# Side-chain requirements of a minibinder against a SnoaL-like domain

The target is a SnoaL-like domain protein from Actinomycetes. The surface that the binder covers is assembled from helices, strands and their connecting loops, and it mixes hydrophobic side chains with polar and charged ones.

The target sequence is: MSHADQNTTTQTDVAVRELLDRFQSAWTSNDADAVAEMYTEDATLVMTGLVLDSKDAIREFMRAAFDGPMRGSRPLNEPRIIRRTGADTAVVVSDLGILLDGQTELAESDKRVATFVLARADGVWRVTAYHNCPA

The starting minibinder, 69 residues long, is: MSSKERRARAVSKVYAAIEAYLIIERLKGEGLTPGQLLERIVDEASAKLGIDRALVREVAREVMAEVAR

Here is the predicted structure of the unmutated complex.
Amino acid sequence: MSHADQNTTTQTDVAVRELLDRFQSAWTSNDADAVAEMYTEDATLVMTGLVLDSKDAIREFMRAAFDGPMRGSRPLNEPRIIRRTGADTAVVVSDLGILLDGQTELAESDKRVATFVLARADGVWRVTAYHNCPA
Amino acid sequence: MSSKERRARAVSKVYAAIEAYLIIERLKGEGLTPGQLLERIVDEASAKLGIDRALVREVAREVMAEVAR
């Protein structure tokens, strides 16, 4: 691996971890606008029974979730794989779950594995596709 | 009902449906009648999510019908 390739991989790892930290903070604040800004305008979010196909759809879903069943919740996200797939693209696979208000441990049935497809535009990395399934 | 309340209800239905699917999968093969399964879904999902039992029941009936096809 060339020196330039190592520098790019290291920069991608840093940028990805910074993105995940911002996501953690935005979600824990139950701030739907801040969560939505982690996504591209045309991002897709998919999970069982749900397909959202824009940042605006994601924002409204998260606003309603934070006004309802996800109020006071916080995410647990442990990246397992971070790999670059192009100059401005990356994939992250995480062990993921959401702790509901008052919970201290994630139940086995609530554990997810998630794939994030990331895109960089104007130096900013965002999620352009998200998919999770039960672990 | 306000716009905020309508949106929160719609999201609650999504999460209730997810829980219903998971509970049905977990309890398959237990020999439960449809009525027994429905009550298990309502009890568990409403308690977990902190949402209205009537809303969960509505969703659970829909999910059970869909799965039975």

All structures and changes in binding described here are computed, and none is measured experimentally. Each step applies one or two edits to the best design so far.

## The binder's first helix

The first step makes the edit R7->T. The starting design cannot be placed reliably on the target, so R7 has no assignable partner. The variant ranks worse and is dropped. Its placement is also uncertain, leaving no contacts to explain the difference.

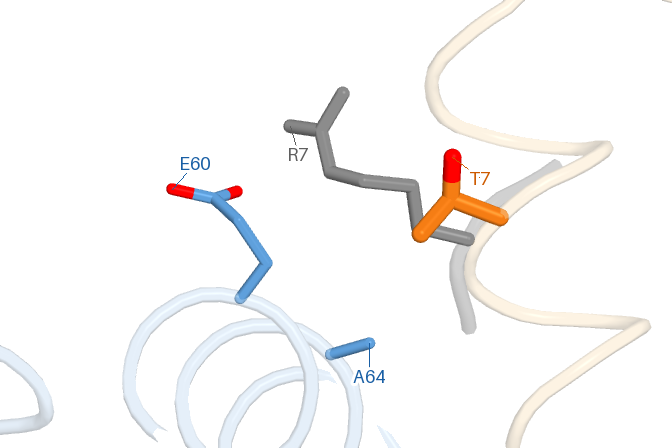
The binder's R7->T edit with target E60 and A64, showing the old side chain in gray, the new one in orange and target residues in blue. Each close-up shows one of several predicted models, with close polar atoms joined by dashes; a bond that most other predictions lack is treated as absent in the text.

Step 2 tries L22->N, where the leucine likewise has no defined partner. Computed binding goes up sharply, and the edit is kept. N22 forms a hydrogen bond to the backbone of target S109. A leucine side chain cannot make this bond, which probably helps fix the helix in one position.

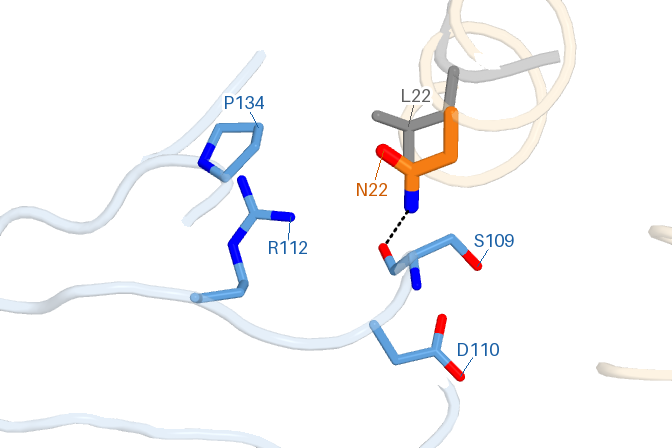
The binder's L22->N edit with target S109, D110, R112 and P134.

In step 3, S12->N replaces a serine that only grazes target P69. The design ranks better, and N12 is carried forward. The asparagine is just as marginal a contact, but binder V11 now rests against P69, so the benefit may be indirect.

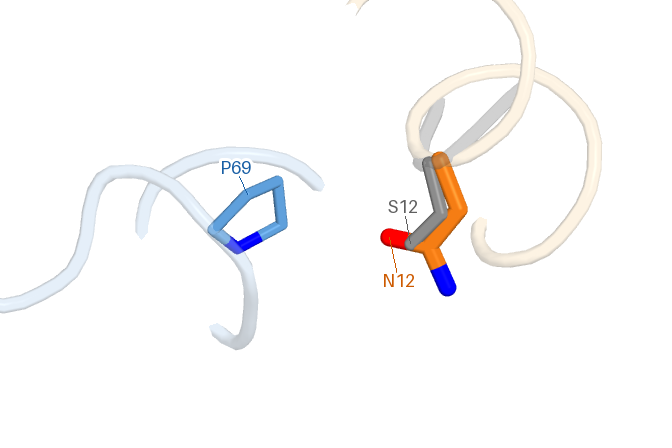
The binder's S12->N edit with target P69.

Step 4 combines Y15->I and N22->T. Y15 lies against target F61, P69 and M70, while N22 touches target S109 and bonds to its backbone. The pair ranks far worse and is discarded. I15 retains the same partners, but T22 touches S109 without the hydrogen bond, and binder V11 loses P69. Either the missing bond or the missing ring could be responsible.

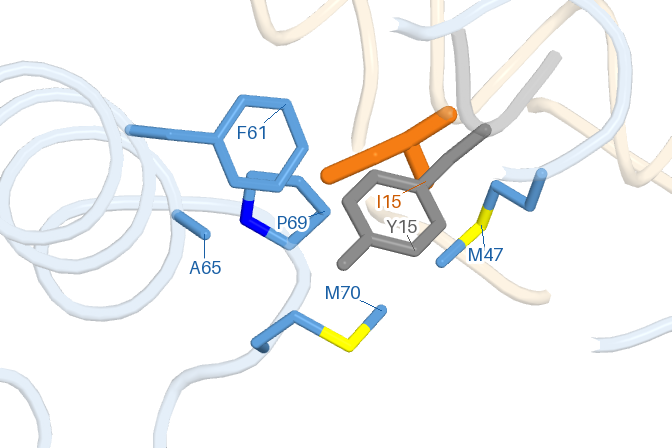
The binder's Y15->I edit with target M47, F61, A65, P69 and M70.

## The second helix and the target's loops

Step 5 pairs A8->I in the first helix with K48->Q in the second. A8 brushes target A64, whereas K48 leans on target L100 and forms a salt bridge with D110. Computed binding goes down steeply, so neither edit stays. The binder no longer has a reliable placement. Neutral glutamine cannot preserve the salt bridge, but crowding by isoleucine is also a possible cause.

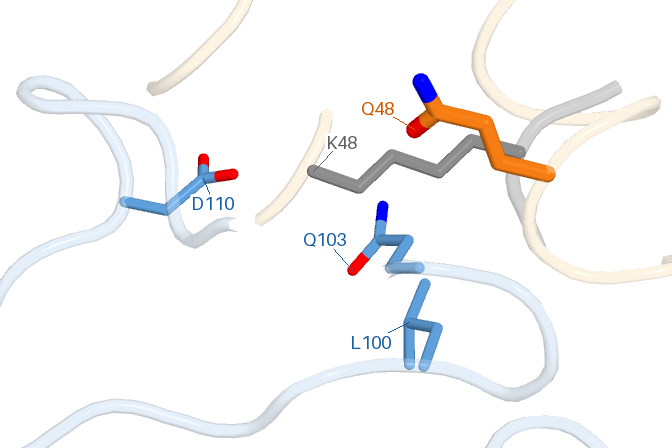
The binder's K48->Q edit with target L100, Q103 and D110.

Step 6, L49->F, changes a second-helix leucine that contacts target P69. The variant ranks better and becomes the best design so far. F49 reaches target M70 and L100 as well as P69, and binder I18 gains contact with target T48. The broad ring seems to span these hydrophobic loop residues more fully than leucine does.

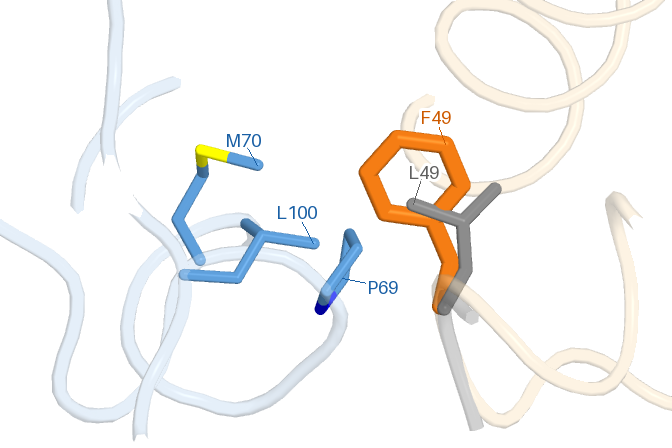
The binder's L49->F edit with target P69, M70 and L100.

## The contact face of the first helix

In step 7, V11->L enlarges a side chain nestled among target F61, A64, A65 and P69. The design ranks far worse, and valine stays. No dependable complex is predicted. Since both residues are hydrophobic, the likely problem is shape, with leucine extending too far for this close approach.

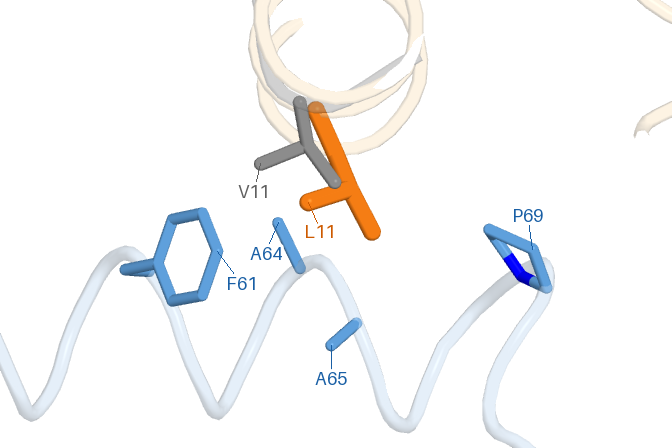
The binder's V11->L edit with target F61, A64, A65 and P69.

Step 8 makes V14->M and Y15->M together. V14 touches target L50 and F61, and Y15 covers target F61, P69 and M70. Computed binding goes down markedly, and both edits are dropped. The binder's position becomes uncertain. Flexible methionines may define the packing surface poorly, although their separate effects are unknown.

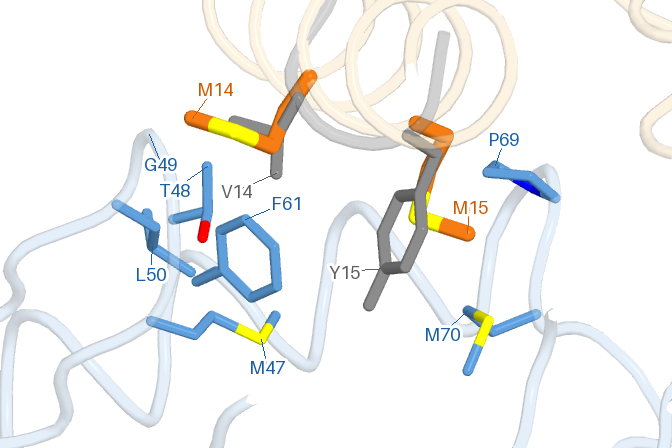
The binder's V14->M and Y15->M edits with target M47, T48, G49, L50, F61, P69 and M70.

Step 9, E19->R, reverses the charge of a glutamate lying near the target's similarly negative D110. The variant ranks far worse, so E19 remains. Arginine might be expected to pair with D110, yet no reliable binding arrangement emerges. The contacts do not explain this result.

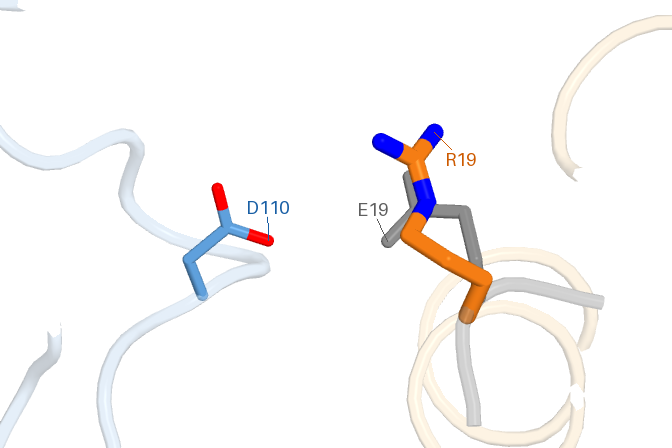
The binder's E19->R edit with target D110.

With V11->K, step 10 returns to the valine set against target F61, A64, A65 and P69. Computed binding goes down by a wide margin, and the edit is rejected. The variant has no trustworthy placement. Like leucine, lysine is probably too long, and it also brings a charge to a nonpolar patch.

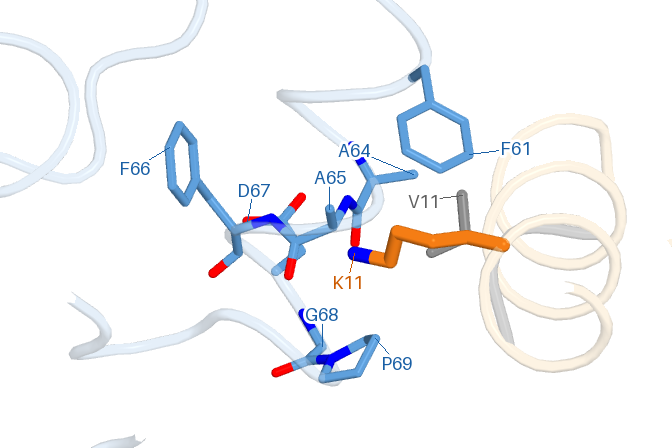
The binder's V11->K variant, laid onto the earlier design's pose, with target F61, A64, A65, F66, D67, G68 and P69.

Step 11 joins V14->W to P34->D. V14 contacts target L50 and F61, while P34, in the second helix, has no consistent partner on the target. The design ranks far better, and both edits are carried forward. W14 keeps the valine's partners, adds target M47 and hydrogen-bonds to the backbone of target T48, whereas D34 makes no lasting contact.

The surrounding packing also shifts. Binder R7, Y15 and N22 gain packing against target E60, A65 and S109, respectively, while binder V11, I18 and Y21 lose it against P69, M47 and T48. Tryptophan, offering both a large nonpolar face and a hydrogen-bond donor, is a plausible source of the gain, but an effect of D34 on the binder's fold cannot be excluded.

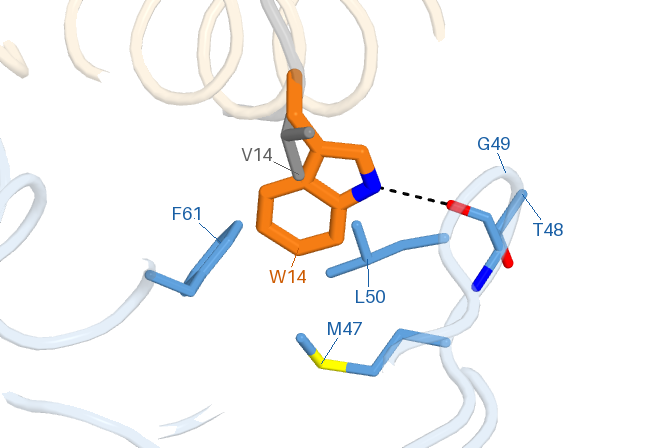
The binder's V14->W edit with target M47, T48, G49, L50 and F61.

Step 12 introduces R7->Y and V11->Y. R7 forms a salt bridge with target E60 and lies against it, and V11 meets target F61, A64 and A65. Computed binding goes down sharply, and the pair is set aside. The complex is no longer well defined. This fits a size limit at position 11, though losing the salt bridge may also matter.

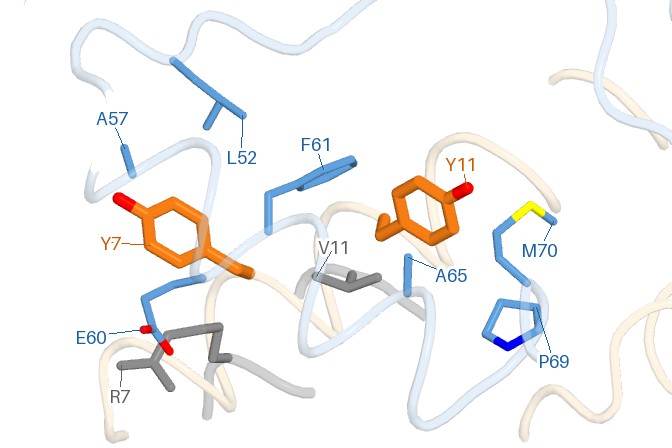
The binder's R7->Y and V11->Y edits with target L52, A57, E60, F61, A65, P69 and M70.

In step 13, N12->I alters the residue skimming target P69, and W14->Y replaces the ring that contacts target M47, L50 and F61 and bonds to T48. The variant ranks worse and is not kept. Y14 preserves all those interactions and adds target G49, while I12 still only skims P69. Elsewhere, binder I51 gains P69 and binder Y15 loses target A65. Such similar contacts give no clear reason for the decline.

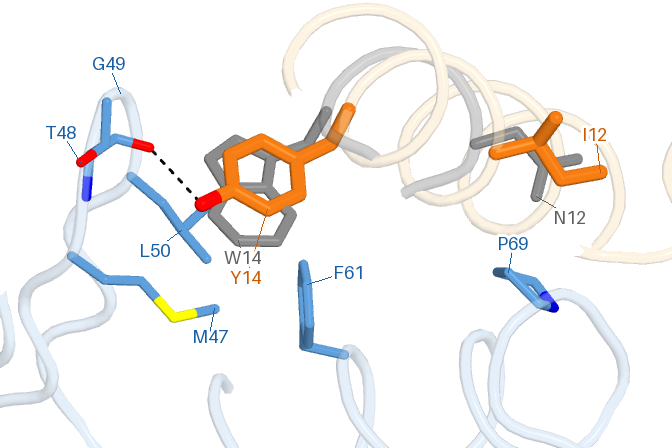
The binder's N12->I and W14->Y edits with target M47, T48, G49, L50, F61 and P69.

## The patch around target P69 and M70

Step 14, F49->N, replaces the ring lying across target P69, M70 and L100. The design ranks far worse, and F49 is retained. The binder cannot be positioned with confidence, presumably because a small polar amide is a poor partner for these hydrophobic side chains.

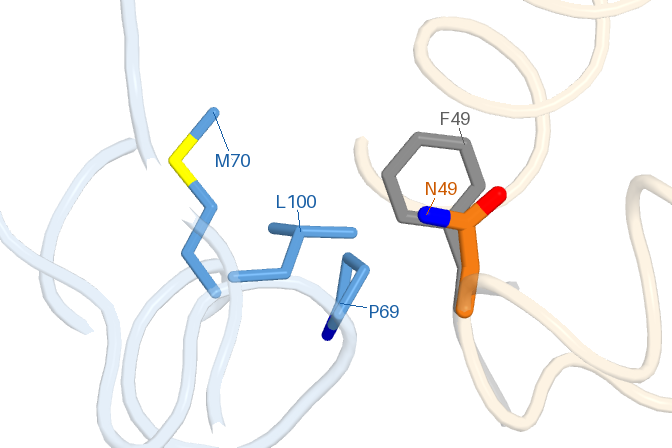
The binder's F49->N edit with target P69, M70 and L100.

Step 15 tries F49->I against the same target residues. Computed binding goes down substantially, so phenylalanine again stays. I49 scarcely reaches P69 and L100 and loses M70. Binder Y15 exchanges target F61 and A65 for L100, while binder V11 and W14 pick up P69 and M70, respectively. Hydrophobicity alone appears insufficient without the ring's reach.

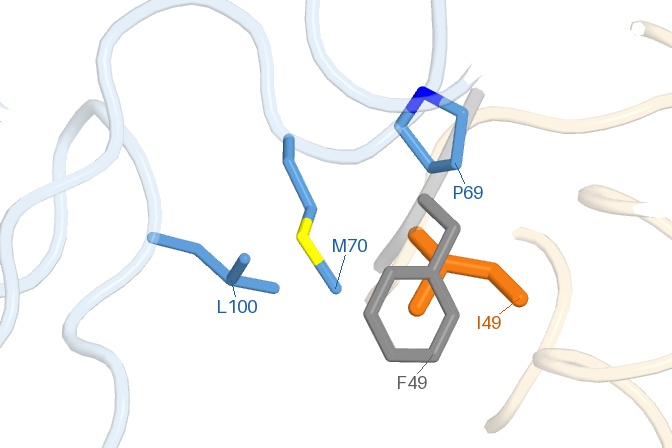
The binder's F49->I edit with target P69, M70 and L100.

In step 16, Y15->W enlarges the ring that touches target F61, A65, P69 and M70. The variant ranks far worse and is discarded. W15 holds P69 and M70 but loses F61 and A65, suggesting that the bulkier ring cannot fit against the target's helix and loop at once.

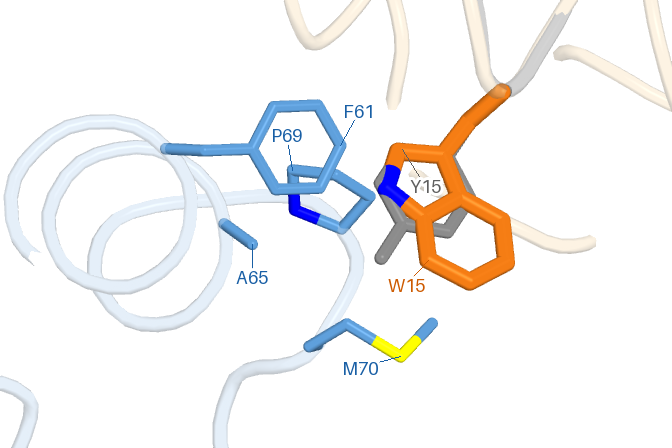
The binder's Y15->W edit with target F61, A65, P69 and M70.

## The interface as a whole

The best design overall comes from step 11 and carries S12->N, V14->W, L22->N, P34->D and L49->F. It ranks far better than the start and has a confidently predicted interface.

Its sequence is: MSSKERRARAVNKWYAAIEAYNIIERLKGEGLTDGQLLERIVDEASAKFGIDRALVREVAREVMAEVAR

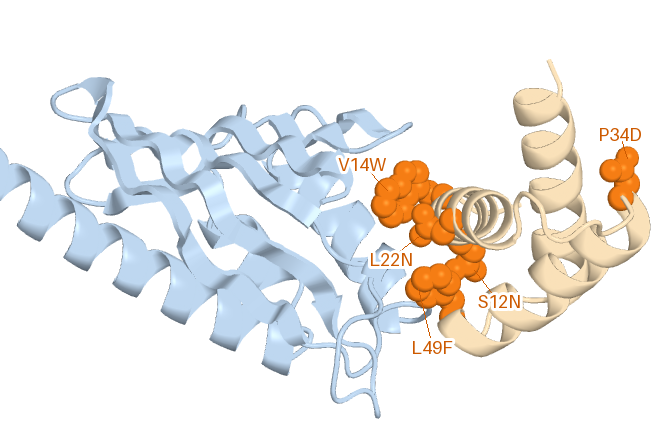
The whole final complex, with the target in pale blue, the binder in pale orange and side chains that differ from the start as orange spheres.

The predictions favor a closely fitted hydrophobic center, with a compact valine at binder position 11 against target F61, A64 and A65, and aromatic rings nearby. Binder W14 covers target M47, L50 and F61 and bonds to the T48 backbone, although its contribution is never tested alone. Tyrosine at position 15 links the target's helix to P69 and M70, and phenylalanine at 49 spans P69, M70 and L100.

Around this center, the predictions favor asparagine at binder position 22, bonding to the target's S109 backbone, and at 12, for less evident reasons. The salt bridges from binder R7 and K48 to target E60 and D110 seem worth preserving, though the evidence comes mostly from paired edits. The changes to avoid are larger side chains at 11, tryptophan at 15, smaller or polar residues at 49, and arginine at 19, however attractive that charge pairing looks.